Student: A histidine sits among arginines and leucines on a helical patch of the target, an OsmC-like protein. What suits such a surface?

The target sequence: MTLKANNKGFQLMSPHGIMDINKEGDFTPGDLLETSIGACSGLVFRRLLANRGINYSELTIETERETAKEKPNPITKVGVHVTIKGNNFDEKLLRRLFTHVYTNCTIAQSVKGVIEVEETLDIVQTLDVEQTDSPSGSI

The starting minibinder, 93 residues long: SNNMAELAREFEKSIRNGDTSGLKVMAQQMDDSEDGMILVDMAAEAIKSGEKEDYQDVIDEYQAVAKKEKDPEKKEFLRELVAIVKEFVKENQ

This is the structural model for those sequences.
């Protein structure tokens, strides 16, 4: 990985694409640290879901961070809030699988003891209208 | 297959002794795959907690990975590990 200076900050030069990194704008160094924790957690959960054949319509992650008040204001906490949307979920199973995300997240474990990582799961389930019967006399 | 049987014995020792040291050898056989890490971490969590529910998560996840595994030797190895954990849980109820 190569970072090249420009007039605003740095560009990440990668065979996967170019990313602008600066202290002012959409992609700060803090954004990258925060979202690396989020994405790592999400990839773990996605793998656990795939292993169980669990289908979903949406899987999203919202992150935030807290910093210490004393300069240079290091990151002290990152929140990772996962939302899964679908139907016919076994919510107990989803909650059990989610309990394994933190310990399996390489990035969260890499910052353990320095940055507190708080992870939450929100389950949004769409109910089918009327699941009233099986056909009597099915063949 | 004799290598897999030896690894299953090391896994069993770890489960029965409450010691995570034998789990590292299993991870090496799984070629650092994302599944290999998850399988090792779940077993380590169960060993540290001692909770039946955590051992059931190990059984269920190992079974799920075994079901999708295409290599017959790795598939049978995972099934043997499941049997070890099931027997351990049954003995310690």

Tutor: We can compare mutations one by one, each against the best design so far, called the reference. The structures and binding effects are all computed, and only experiments could confirm them.

Student: The first trial is E45->T, on the binder's third helix. What happens?

Tutor: It is predicted to boost binding greatly, and becomes the reference. Glutamate hydrogen-bonds to target H100 and T103, whereas threonine simply rests against H100. Binder D41 gains hydrogen bonds to target H100, T103 and N104, although binder D54 and D57 lose contacts. The shorter side chain may let D41 settle against the target.

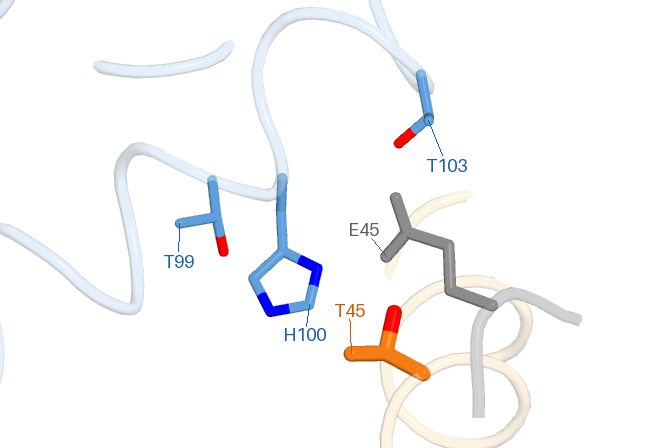
E45->T beside target T99, H100 and T103, with the old side chain gray, the new one orange and target residues blue. Dashes in these pictures mark polar contacts in a single prediction; some don't hold up in repeat predictions, and the text doesn't count them.

Student: What about D60->Y, on the fourth helix?

Tutor: Predicted binding is essentially unchanged, so the reference stays. Aspartate only grazes target R52, while tyrosine lies against it, and binder D57 trades a backbone hydrogen bond to R52 for a salt bridge. Added contact need not bring an advantage.

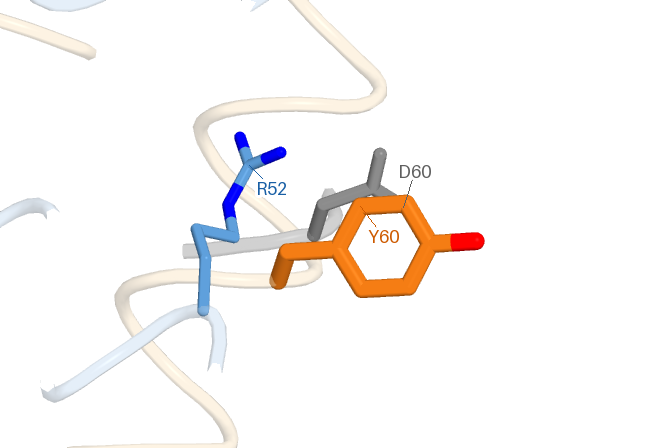
D60->Y beside target R52.

Student: And D57->R, on that same helix?

Tutor: That is far inferior by the score. Aspartate forms a salt bridge with target R96 and a backbone hydrogen bond with R52. The arginine variant cannot be placed reliably, so its contacts are unknown, though repulsion from those target arginines is plausible.

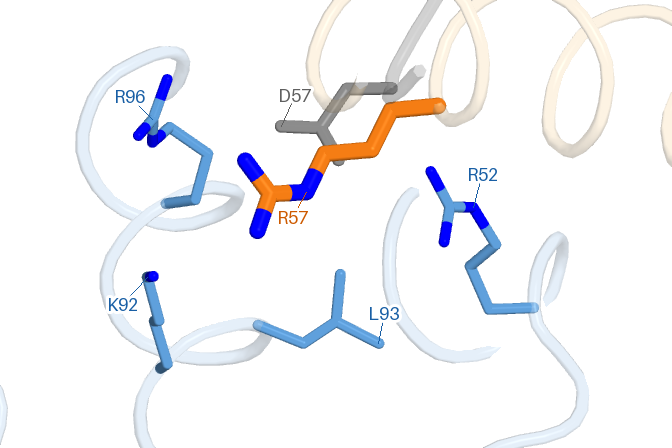
D57->R with target R52, K92, L93 and R96.

Student: How does I38->E fare, on the third helix?

Tutor: It is predicted to impair binding. Isoleucine nestles against target R47, L48 and N104. Glutamate still touches L48 and N104, adding a backbone hydrogen bond to N104 and a salt bridge to R47. These probably fail to make up for losing isoleucine's snug nonpolar fit.

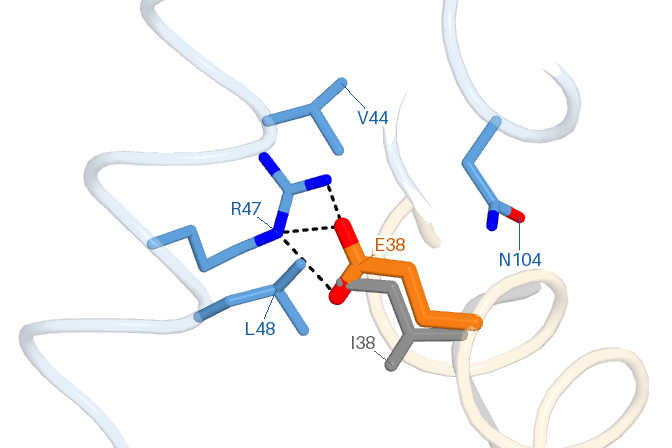
I38->E among target V44, R47, L48 and N104.

Student: What does D32->W do, in a binder loop?

Tutor: It leaves the design about level by the score, and is not kept. The salt bridge to target R47 disappears, and tryptophan finds no lasting partner. That bridge seems dispensable, perhaps because binder E34 and D35 also pair with R47.

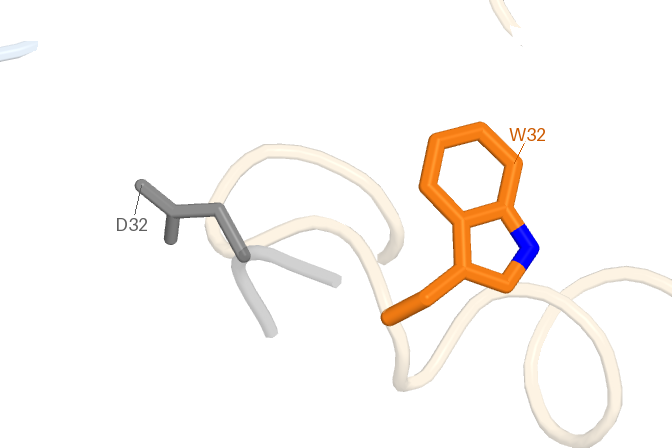
D32->W, with the old binder laid onto the new pose and no target residue near enough to draw.

Student: And D41->N, on the third helix?

Tutor: This mutation is predicted to improve binding, and joins T45 in the reference. Aspartate hydrogen-bonds to target H100, T103 and N104; asparagine stays with N104 and bonds to the backbone of T103. Its amide can donate hydrogen bonds as well as accept them, which may suit that backbone. Elsewhere, binder D54 regains target R96 and binder D57 regains target H100, while some contacts lapse, including that of T45 with H100.

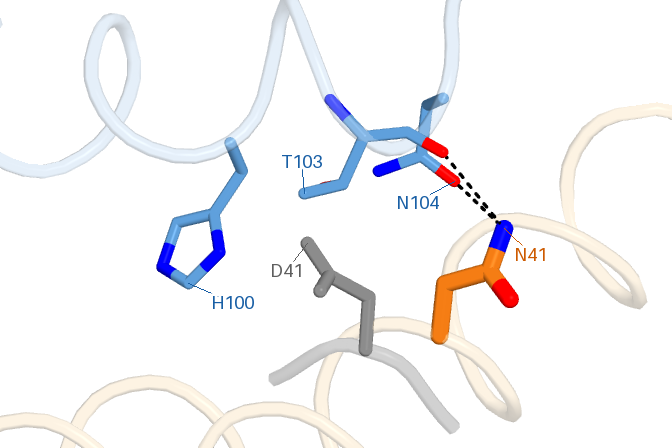
D41->N beside target H100, T103 and N104.

Student: What comes of I38->F?

Tutor: It is predicted to diminish binding sharply. In this reference, isoleucine lies against target R47 and L48. Phenylalanine reaches N104 too, but binder D35 loses its hydrogen bond to target N51. The ring may fit poorly, disturbing its neighbors despite being hydrophobic.

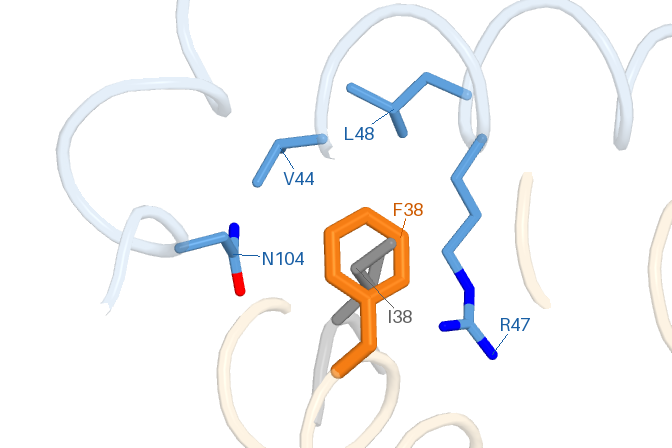
I38->F among target V44, R47, L48 and N104.

Student: How about E53->D, on the fourth helix?

Tutor: Predicted binding holds steady, and the reference keeps E53. Glutamate leans on target R96 and forms a salt bridge, while the shorter aspartate hardly reaches it. That pairing appears to contribute little.

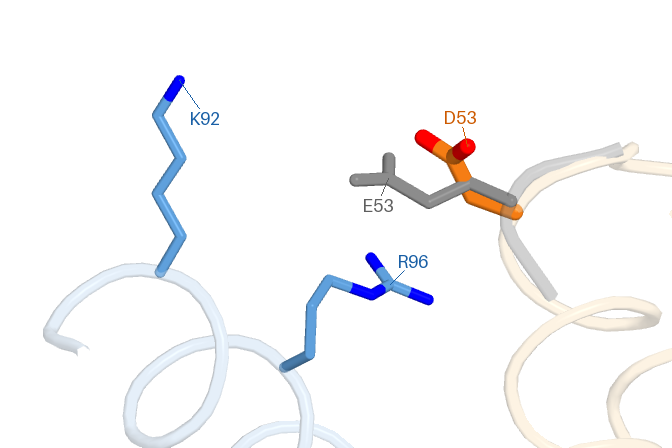
E53->D near target K92 and R96.

Student: And the opposite exchange, D57->E?

Tutor: By the score, it is far inferior. Both acids touch target R96 and H100, with a salt bridge to the former and a hydrogen bond to the latter, so their own contacts do not explain the gap. However, binder E53 and D54 lose their bridges to R96. The extra length may shift that arginine away from its other partners.

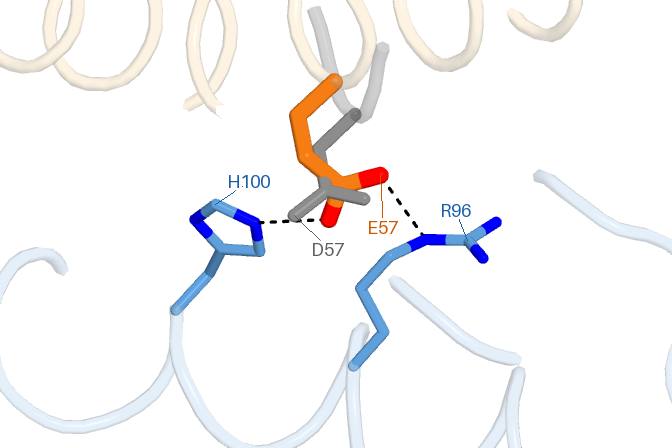
D57->E beside target R96 and H100.

Student: Back on the third helix, what does I38->Q do?

Tutor: It is predicted to diminish binding greatly. Glutamine touches target L48 and N104 but leaves R47, and binder N41 no longer rests against N104. A flexible, polar side chain probably cannot reproduce isoleucine's fit, even without a charge.

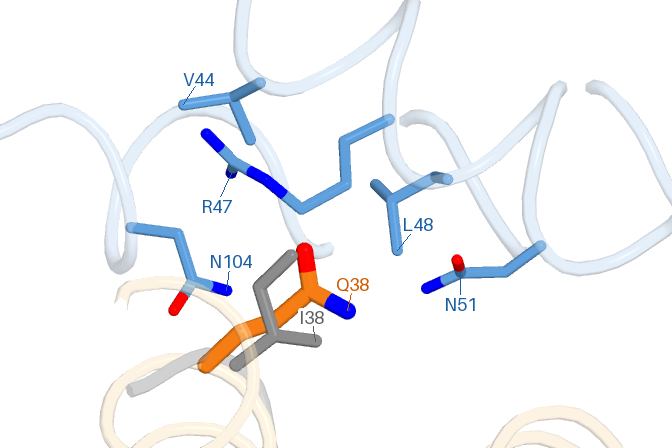
I38->Q among target V44, R47, L48, N51 and N104.

Student: What happens with M42->R, one helical turn along?

Tutor: It is predicted to impair binding severely. Methionine rests on target H100. Arginine does too, and adds a hydrogen bond, but brings positive charge close to target R96, while binder D57 loses its hold on H100. Repulsion and that disruption probably outweigh the new bond.

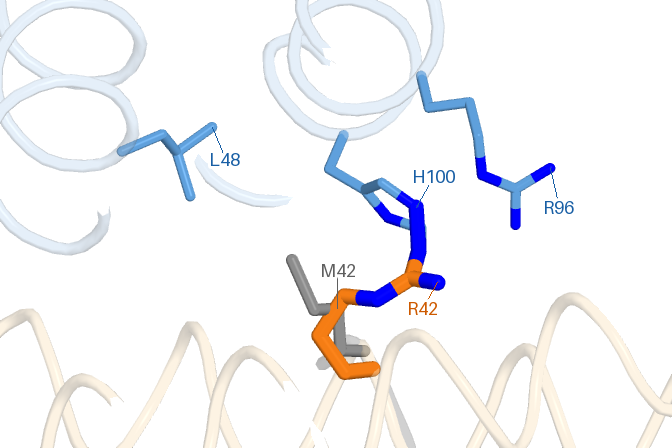
M42->R with target L48, R96 and H100.

Student: Where does I38->H rank?

Tutor: It is far inferior to the reference by the score. Histidine keeps contact with target L48 and hydrogen-bonds to N104, but gives up isoleucine's packing against R47. Binder D35 also loses its bond to target N51. A polar ring seems a poor substitute for a branched hydrocarbon here.

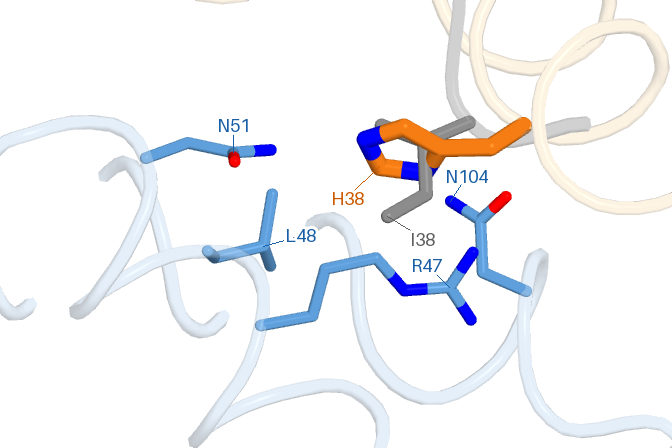
I38->H among target R47, L48, N51 and N104.

Student: And E34->M, near the start of the third helix?

Tutor: It is superior by the score, so M34 joins N41 and T45 in the reference. Glutamate lies along target R47 and forms a salt bridge with it. Methionine gives up the bridge, but stays against R47 and also reaches target L43. With binder D32 and D35 already pairing with that arginine, covering the leucine may be worth more than another charge.

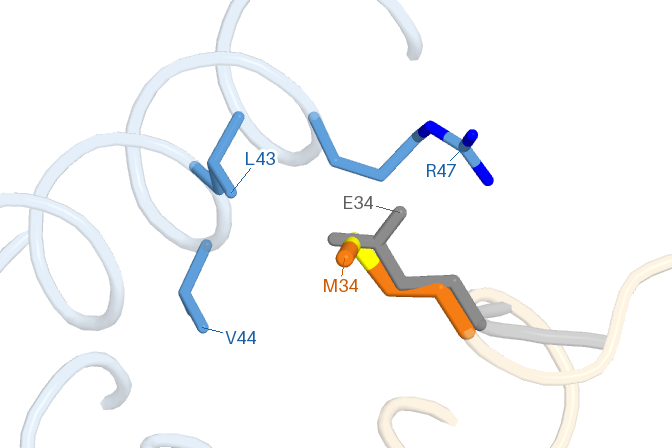
E34->M beside target L43, V44 and R47.

Student: How does the trial of N41->F turn out?

Tutor: The mutation is predicted to diminish binding. Asparagine hydrogen-bonds to target N104 and the backbone of T103, whereas phenylalanine only brushes those residues. Its ring cannot replace those bonds, which likely explains the loss.

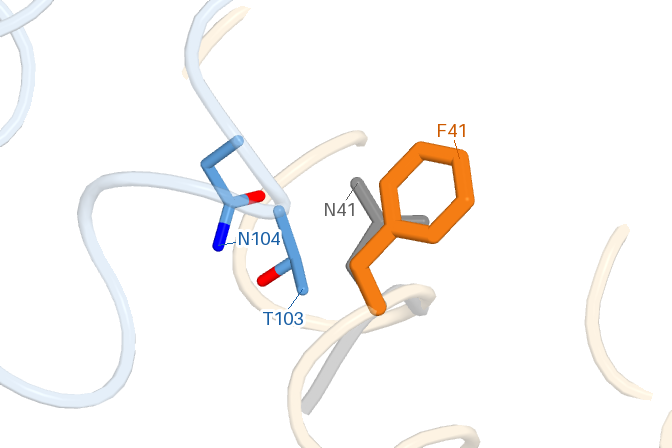
N41->F beside target T103 and N104.

Student: What about D57->W, on the fourth helix?

Tutor: It is predicted to impair binding substantially. Tryptophan spreads across target R52, L93, R96 and L97, but forfeits aspartate's salt bridge to R96 and hydrogen bond to H100. Broad contact apparently cannot stand in for a short, well-placed acid.

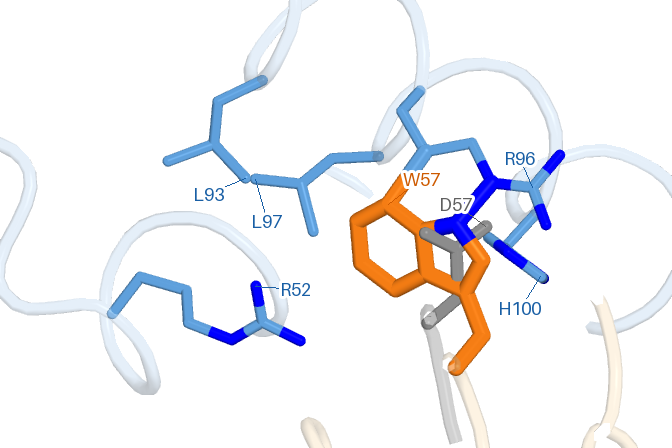
D57->W among target R52, L93, R96, L97 and H100.

Student: And I38->F, now with M34 in the binder?

Tutor: Once more it is far inferior by the score. Phenylalanine keeps isoleucine's contacts with target R47, L48 and N104, and adds V44. But binder M34 comes away from target L43 and R47, and binder D32 loses its bridge to R47, although binder E61 gains one. The ring again seems to make room at its neighbors' expense.

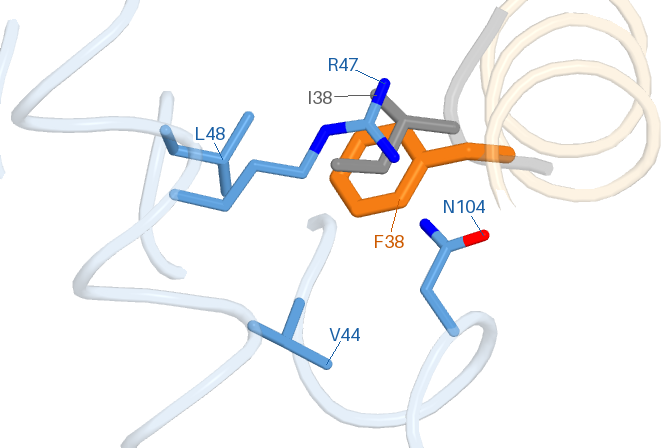
I38->F among target V44, R47, L48 and N104.

Student: Which design comes out best overall?

Tutor: The one carrying E34->M/D41->N/E45->T. It is far superior to the start by the score, and its interface is predicted with confidence.

Its sequence: SNNMAELAREFEKSIRNGDTSGLKVMAQQMDDSMDGMILVNMAATAIKSGEKEDYQDVIDEYQAVAKKEKDPEKKEFLRELVAIVKEFVKENQ

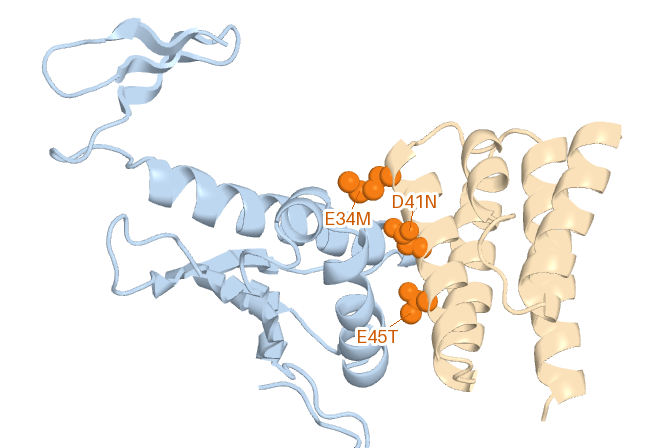
The whole final complex, with the target pale blue, the binder pale orange and the side chains of E34->M/D41->N/E45->T as orange spheres.

Student: So what does this target want from a binder?

Tutor: On the binder's third helix, the predictions favor isoleucine at 38 against target R47 and L48, with methionines at 34, reaching target L43, and at 42, against target H100. They prefer a small amide at 41 for target T103 and N104, and threonine over the longer glutamate at 45. On the fourth helix, they strongly favor aspartate at 57, linking target R96 and H100. Other binder acids, including D35, D54 and E61, face the target's arginines, though the salt bridges from binder positions 32 and 53 each appear optional.

The predictions disfavor arginine at binder positions 42 and 57, longer or bulkier side chains at 57, polar or aromatic replacements at 38, and phenylalanine at 41. Fit that preserves the neighbors' interactions seems to matter more than added contact.